# Shaping a nanobody against DegU

The starting design is a 120-residue nanobody that rests all three of its CDR loops against the transcriptional regulatory protein DegU from Amycolatopsis. Every structure and every effect on binding described here is computed, with nothing measured in the laboratory.

Target sequence: MNNSIGSSETAARASVAVAVHSSDVMSKLGMTRLLAAERRFKLLTEASEFAAADVILLIEESVRGETLALPERIRAASPLKTPPRCVIVADDCPESLLLPAIGCGLAALLPRGEIDTGALIRTIAGVSRGAVDLPPPLQACLLAELDRVVNEVLKPRGIMLSGVSAREREVLRLLAEGCDTDEIAAELVYSRSLIKNIIREVMDRYGLRNRSHAVAYAIRRGII

Starting nanobody: QVQLQESGGGLVQPGGSLRLSCAASGFTFKNNLMYWVRQAPEKGLEWVSTIKGEGDKIYYKDSVKGRFTVSRDNAKNTLYLQMNSLKPEDAAQYYCATILVSDEGVRKYRGQGTQVTVSS

Computed backbone of the complex, before any changes:
């Protein structure tokens, strides 16, 4: 048993406060009884108590916009430096709600019909320690949404995930091929002074001492 | 109705000690976060300490760590703040507080406070 350092001063008994909520009373009662034997969990079943949660457990037939209002409120009321994350047990989460759910702290999404108690307990405990457990189809959906944001939002604005623009990347690539400033300017149809400014800005941004260092940095970070 | 009543404030010399109490009612005390906050003259409200329901997690403002100890007696619905090695900068009105989640949002409650004065 490890004692926490930093924001927590309490040591001997580490328990996970789990806020249990469902719009369906029977689902809430059933889940509460299912988890009652787990001594690592303190179950919070009244909404007025939920500010104390370490993990938010929601049980619903389907994730809807109103489903996300409660975790949003709990996270706003939380004193934790890292607000509590959310485990949702539901049959369905519309693709349009995936990003909002992540924004409200979604860390795990589990189907109601396939859950077993041991897996649920491990998921809740893992999420309390920062783990994420999303089904493979939703992982694929998240990757597709990231790809769309990159191509439809970031790239048209000249923003790259690497932190360099497309123009900056092309200059770095030509430097790596051994081109000098005049050759880069001619190839890209830019002025010499623009090329010099681009190289200087990249070096300043990353604290790089010279052009060779900038090329090595770009290769090591996968920029080029 | 949520009610919070602080007591135990007073005048103390630097380096002295005081113990504050907060009697709570109108909510399930043992399951809720409790806070100590303070306000010095002409200053805003300043967070001091937070304690979770069973005392399993406790947080302190850095400037009071090692000098202040928060505790709770859930059987008596009472929150405590033991203040040792008091400094002039600790002089303030001290309030206990809680935050309750509801269908309409987040509601904050605090008592009327108790005055702590530190003077040589």
């Amino acid at each position: 048993m490890n004692n926490s350092i930093g924001s927590s001063e309490t040591a001997a008994r580490a328990s996970v406060a789990v806020a249990v909520h469902s719009s369906d009373v029977m689902s809430k009662l059933g889940m509460t009884r299912l988890l009652a034997a787990e001594r690592r969990f303190k179950l919070l079943t009244e909404a007025s108590e939920f500010a104390a949660a370490d993990v938010i457990l929601l049980i619903e037939e389907s994730v809807r916009g109103e489903t996300l209002a409660l975790p949003e409120r709990i996270r706003a009321a939380s004193p934790l430096k890292t607000p509590p994350r959310c485990v949702i047990v539901a049959d369905d989460c519309p693709e349009s709600l995936l990003l909002p759910a992540i924004g409200c702290g979604l860390a795990a999404l589990l189907p109601r019909g396939e859950i077993d108690t041991g897996a649920l307990i491990r998921t809740i405990a893992g999420v309390s320690r920062g783990a994420v457990d999303l089904p493979p189809p939703l992982q694929a959906c998240l990757l597709a949404e990231l790809d769309r944001v990159v191509n439809e939002v970031l790239k048209p604005r000249g923003i790259m995930l690497s932190g360099v623009s497309a123009r900056e990347r092309e200059v770095l690539r030509l430097l790596a091929e051994g081109c000098d400033t005049d050759e880069i300017a001619a190839e890209l149809v830019y002025s010499r002074s623009l090329i010099k400014n681009i190289i200087r800005e990249v070096m300043d941004r990353y604290g790089l001492r010279n052009r060779s260092h900038a090329v090595a940095y770009a290769i090591r970070r996968g920029i080029i | 109705q949520v009610q919070l009543q602080e007591s135990g404030g007073g005048l103390v010399q630097p380096g002295g000690s005081l113990r504050l109490s907060c009697a709570a009612s109108g909510f399930t005390f043992k399951n809720n976060l409790m806070y100590w906050v303070r306000q010095a003259p002409e200053k805003g409200l300043e967070w001091v300490s937070t304690i979770k329901g069973e005392g399993d997690k406790i947080y302190y403002k850095d400037s009071v760590k090692g000098r202040f100890t928060v505790s709770r007696d859930n059987a008596k619905n009472t929150l405590y703040l033991q203040m040792n090695s008091l400094k002039p900068e600790d002089a303030a009105q001290y309030y206990c507080a809680t935050i309750l989640v509801s269908d309409e949002g987040v509601r904050k409650y605090r008592g009327q406070g108790t005055q702590v004065t530190v003077s040589s």

Numbering runs sequentially along each chain, without an antibody scheme. Target residues are always identified as such, and all others belong to the binder.

In CDR1, N31 hydrogen-bonds to target E49, and L33 lies against target A51, A52 and P79. In CDR2, K52 and K57 form salt bridges with target D54, E54 pairs with target K42, and Y59 touches target S8 and L80. CDR3 sets V101 against target A51, and V106 against target R73 and A77. Each trial mutates the best design so far, called the incumbent.

## 1. G105R

Problem: What happens when a CDR3 glycine becomes a long, positively charged arginine?

Solution: G105R comes out far ahead in the prediction and becomes the incumbent. G105 only grazes target R73, and R105 has no lasting target contact, so its own contacts do not explain the gain.

The pose shifts, however. W47 meets target P79, T50 moves from target P79 to target L80, and V101 leaves target A51. K52 transfers its hydrogen bond from the backbone of target A52 to that of target A53. Replacing a flexible glycine may favor a different loop shape.

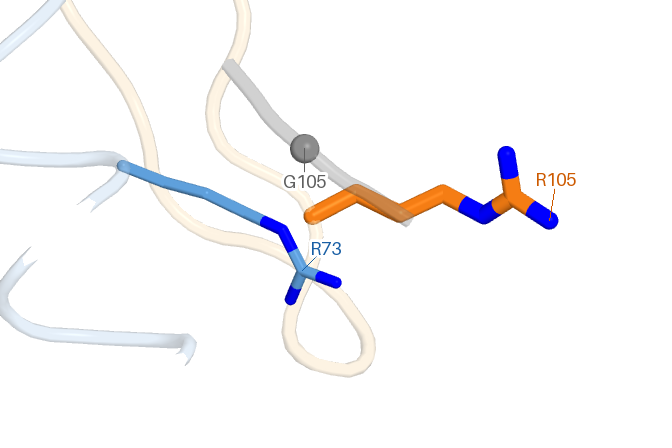
G105R beside target R73, with the old residue in gray, the new side chain in orange and the target in blue. The close-ups each come from a single predicted structure, whose polar contacts are dashed; a bond that most other predictions lack is treated as absent in the text.

## 2. G55L

Problem: Does giving a CDR2 glycine a leucine side chain make a difference?

Solution: G55L is predicted to be harmless but no help, so the incumbent stays. Neither residue makes steady contact with the target here.

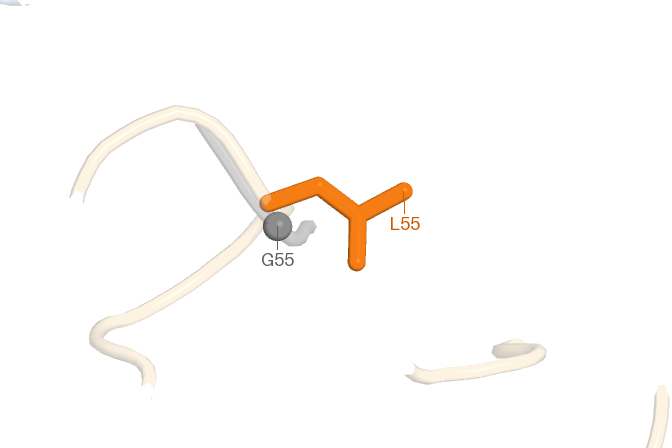
G55L, with no target residue near enough to draw.

## 3. E104L

Problem: How does a hydrophobic leucine fare in place of a CDR3 glutamate?

Solution: E104L scores far below the incumbent and is dropped. The backbone of E104 hydrogen-bonds to target R73, whereas the mutant cannot be placed reliably. Leucine has the same backbone, so that bond alone is no explanation. The negative charge may be useful near the target's arginine.

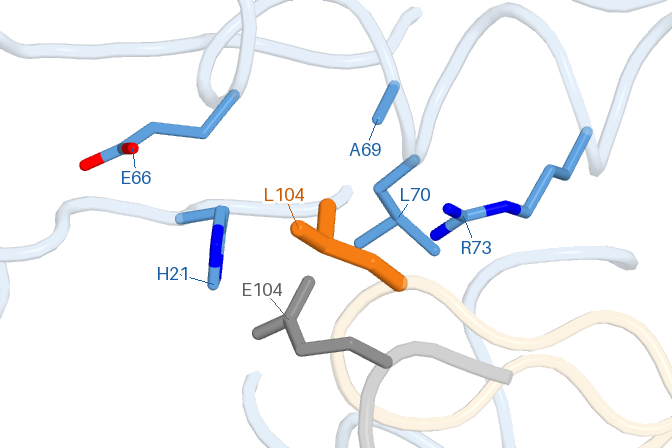
E104L laid onto the earlier pose, with target H21, E66, A69, L70 and R73.

## 4. Y35K

Problem: What follows from exchanging a CDR1 tyrosine for lysine?

Solution: The Y35K mutant is far less likely to bind, by the model, and is set aside. Y35 rests on target P79, and with lysine no dependable pose emerges. Aromatic rings pack well against proline, something a flexible, charged chain probably cannot reproduce.

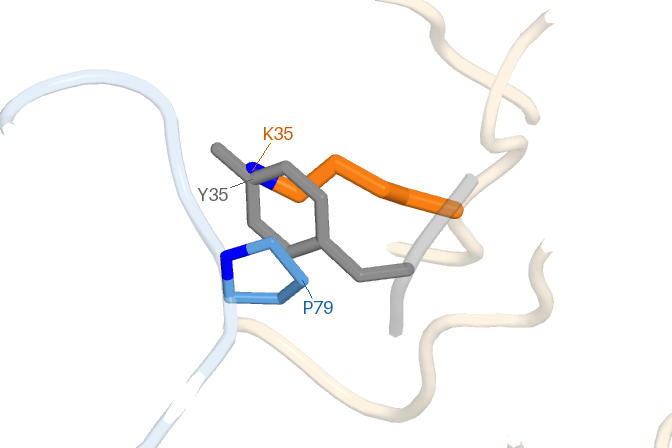
Y35K beside target P79.

## 5. Y59K

Problem: How does the same exchange play out in CDR2?

Solution: Y59K is predicted to be very harmful and is not kept. Y59 lies against target L80, while K59 finds no stable partner and the nanobody sits differently. A charged side chain seems a poor match for that hydrophobic leucine.

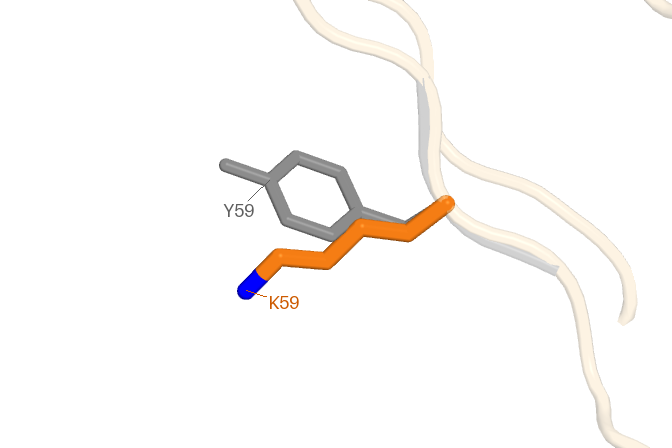
Y59K with the old binder laid onto the new pose and no target residue close enough to draw.

## 6. Y59W

Problem: What if position 59 stays aromatic but grows to tryptophan?

Solution: Y59W comes out far behind in the prediction, so tyrosine stays. Where Y59 meets target L80, the tryptophan variant has no convincing placement. Being aromatic is apparently not enough, and the larger ring may not fit.

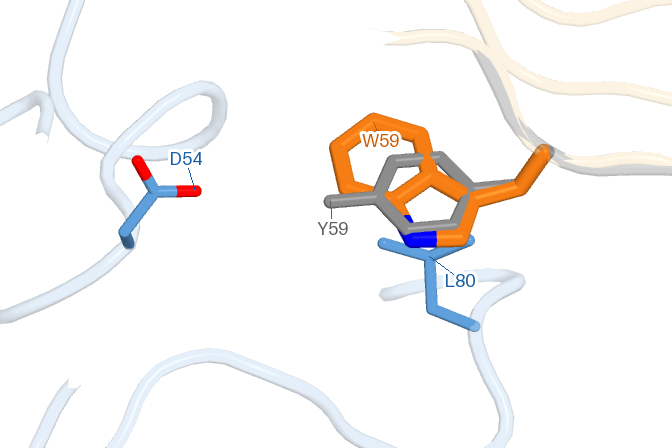
Y59W laid onto the earlier pose, near target D54 and L80.

## 7. L33V

Problem: What does shortening a CDR1 leucine to valine do?

Solution: The L33V mutant is expected to be a much weaker binder and is discarded. L33 spans target A51, A52 and P79, and with valine the pose becomes uncertain. Valine is also hydrophobic, but its shorter shape may fail to bridge these residues.

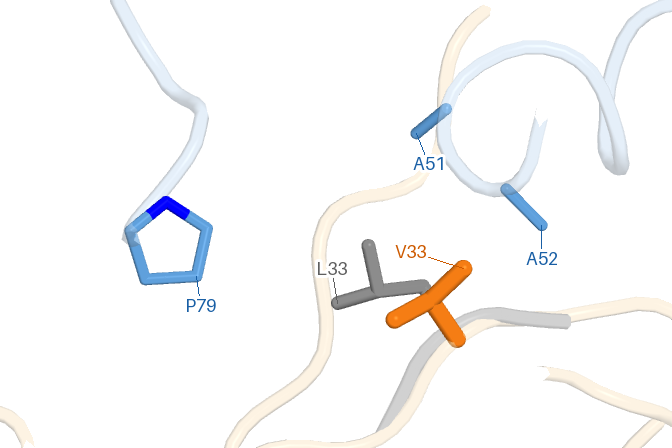
L33V laid onto the earlier pose, facing target A51, A52 and P79.

## 8. V106D

Problem: How does a negatively charged aspartate compare with a CDR3 valine?

Solution: V106D scores far below the incumbent, which stands. V106 nestles against target R73 and I74, while the mutant yields no trustworthy complex. Aspartate could in principle pair with the arginine, but burying a charge beside isoleucine probably costs more than it returns.

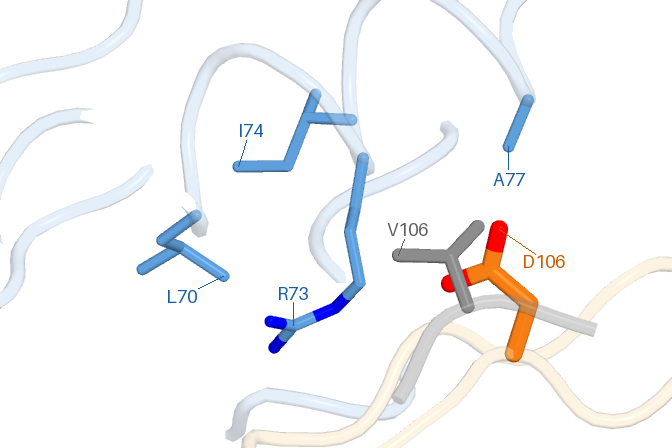
V106D among target L70, R73, I74 and A77.

## 9. N31D

Problem: What if a CDR1 asparagine keeps its shape but gains a negative charge?

Solution: N31D is predicted to be very harmful and is rejected. In the incumbent, N31 hydrogen-bonds to target K42 and E49, but the model cannot settle the mutant on the target. Aspartate lacks the amide's hydrogen-bond donor and may repel target E49.

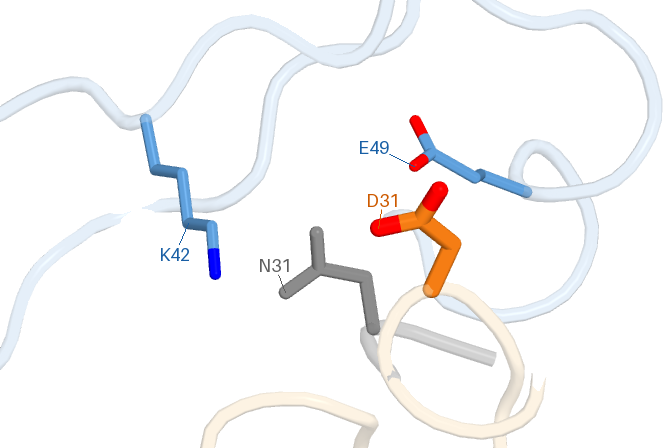
N31D laid onto the earlier pose, beside target K42 and E49.

## 10. Y59V

Problem: How does a small hydrophobic residue fare at position 59?

Solution: Y59V comes out behind in the prediction, though by less than lysine or tryptophan, and is not kept. Valine only brushes target L80, and K52 regains its hydrogen bond to the backbone of target A52. Valine plausibly has suitable chemistry without tyrosine's reach.

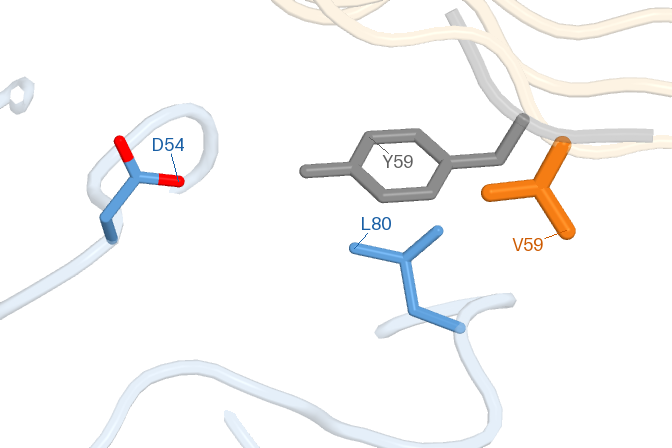
Y59V near target D54 and L80.

## 11. L33F

Problem: What does enlarging position 33 to phenylalanine do?

Solution: With L33F the design is far less likely to bind, by the model, so leucine remains. Its fit against target A51, A52 and P79 gives way to an unreliable pose. Since smaller and larger hydrophobic residues both lose, this spot appears to select for shape.

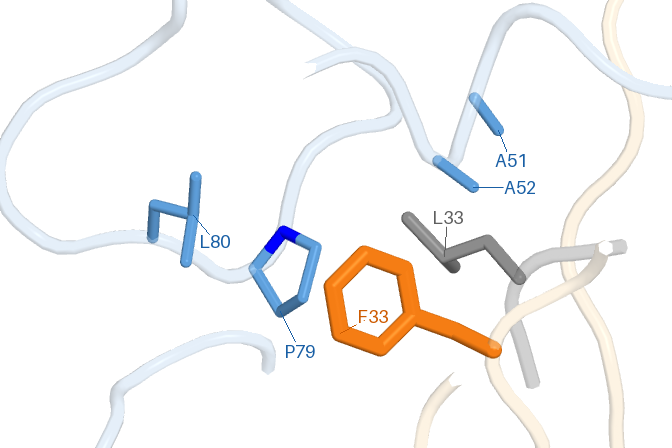
L33F with target A51, A52, P79 and L80.

## 12. L33D, T50E and V106W

Problem: What comes of adding acids to CDR1 and CDR2 and a tryptophan to CDR3?

Solution: Together, L33D, T50E and V106W score far below the incumbent and are dropped. Beforehand, L33 touches target A51, A52 and P79, T50 touches target L80, and V106 touches target R73 and I74. Afterward there is no credible pose. Charge on nonpolar surfaces or added bulk could be responsible, but no one mutation can be blamed.

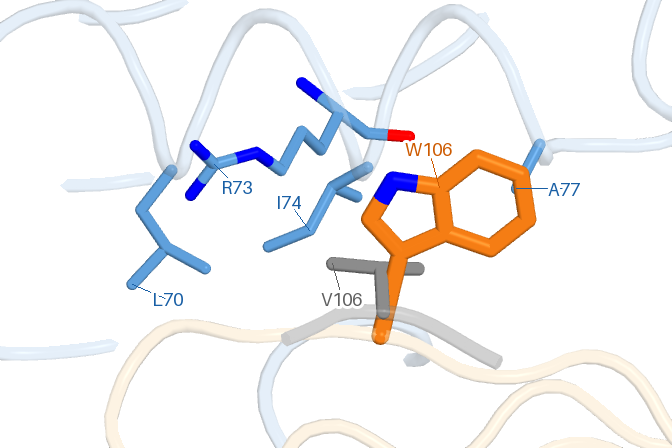
V106W laid onto the earlier pose, with target L70, R73, I74 and A77.

## 13. K52S

Problem: What happens when a CDR2 lysine becomes a small, neutral serine?

Solution: The K52S mutant is expected to be a much weaker binder, and lysine is retained. K52 lies on target A52, hydrogen-bonds to the backbone of target A53 and forms a salt bridge with target D54. The mutant's placement is doubtful, probably because serine lacks both the length and the charge for these jobs.

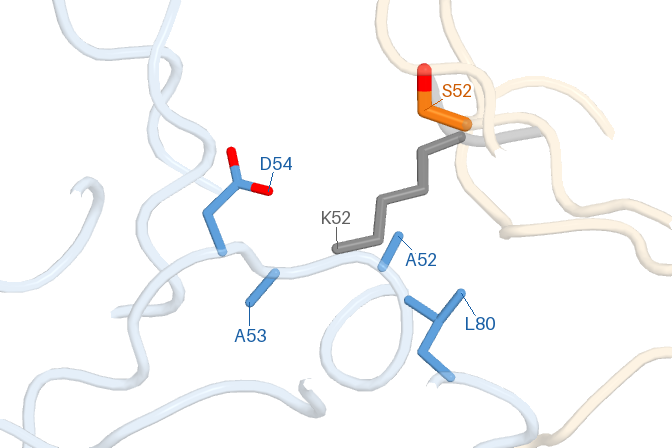
K52S laid onto the earlier pose, with target A52, A53, D54 and L80.

## 14. E54Y, G55L and D103E

Problem: How do tyrosine and leucine in CDR2 fare alongside a longer acid in CDR3?

Solution: E54Y, G55L and D103E are jointly predicted to be helpful, and all three enter the incumbent. Where E54 hardly reaches target K42, Y54 lies against target K42, L44, E49 and A52 and hydrogen-bonds to that glutamate. Positions 55 and 103 previously have no steady partners. Now L55 covers target A14, S15, V16 and A17, and E103 meets target H21.

Elsewhere, V101 regains target A51, while N31 loses its bond to target K42, L33 leaves target A52 and W47 leaves target P79. The broader packing plausibly outweighs these losses, but no single mutation earns the credit. G55L alone is neutral in trial 2, so any benefit from it seems to depend on its companions.

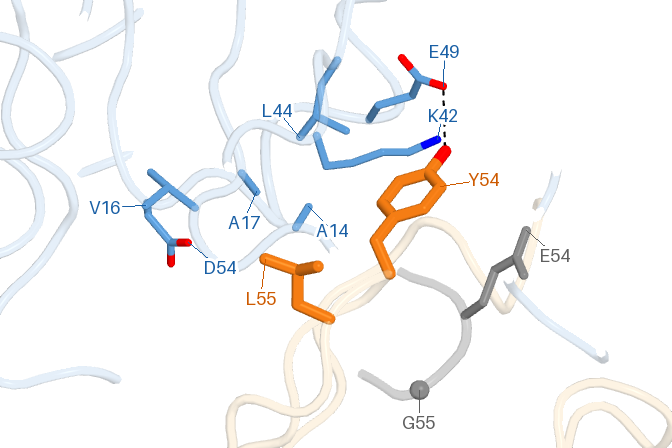
E54Y and G55L with target A14, V16, A17, K42, L44, E49 and D54.

## 15. Y59N

Problem: In this new setting, how does a polar asparagine do at position 59?

Solution: Y59N comes out far behind in the prediction and is discarded. N59 only skims target L80, and Y54 loses target A52, although N31 gains packing with target E49 and L33 with target L80. Across all the substitutions here, tyrosine's size and flat ring seem the best match for that leucine.

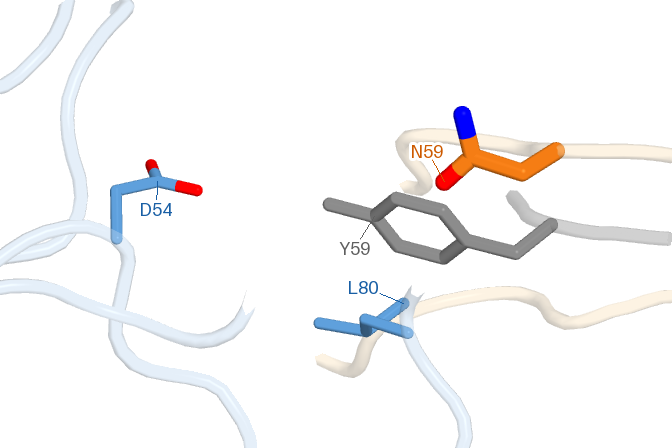
Y59N near target D54 and L80.

## 16. Y54G, L55A and D56A

Problem: What does trimming three neighboring CDR2 side chains do?

Solution: With Y54G, L55A and D56A, the design is far less likely to bind, by the model, and the incumbent holds. The mutations remove the ring lying on target K42, L44, E49 and A52 and shorten the leucine covering target A14 to A17, leaving no reliable pose. Lost packing is a likely cause. D56 has no steady target contact but could shape the loop, so the effects cannot be separated.

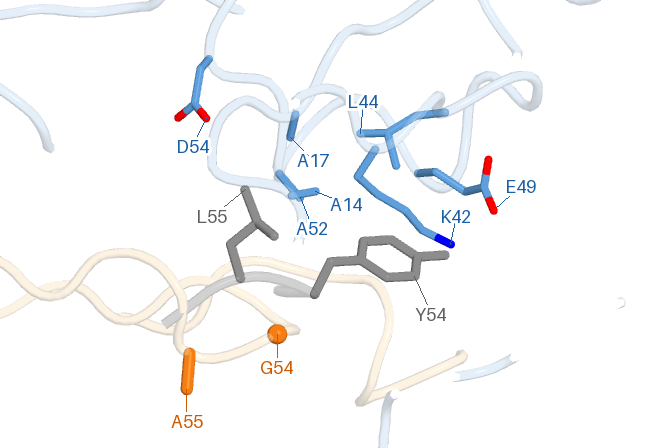
Y54G and L55A laid onto the earlier pose, with target A14, A17, K42, L44, E49, A52 and D54.

## The final design and what the target wants

The best design carries G105R, E54Y, G55L and D103E. It is expected to be a much stronger binder than the start, though its interface is predicted with only moderate confidence.

Final nanobody: QVQLQESGGGLVQPGGSLRLSCAASGFTFKNNLMYWVRQAPEKGLEWVSTIKGYLDKIYYKDSVKGRFTVSRDNAKNTLYLQMNSLKPEDAAQYYCATILVSEERVRKYRGQGTQVTVSS

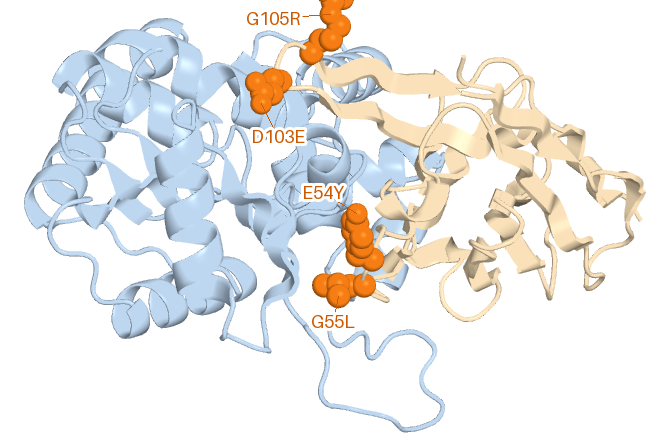
The final complex, with the target in pale blue, the binder in pale orange and side chains that differ from the start as orange spheres.

The predictions favor closely fitted nonpolar contacts: leucine at binder position 33 against target A51 and P79, tyrosines at 35 and 59 against target P79 and L80, and valine at 106 against target R73 and I74. Beside these, they favor a long, positive K52, which joins K57 in pairing with target D54.

They also favor keeping N31 neutral, retaining E104 and placing arginine at 105, even without a direct contact. Y54, L55 and E103 widen the modelled interface and are supported as a set. The changes to avoid, by the model, are putting charges on the nonpolar contacts, resizing L33 or Y59, and trimming the CDR2 side chains at 52 or across 54 to 56.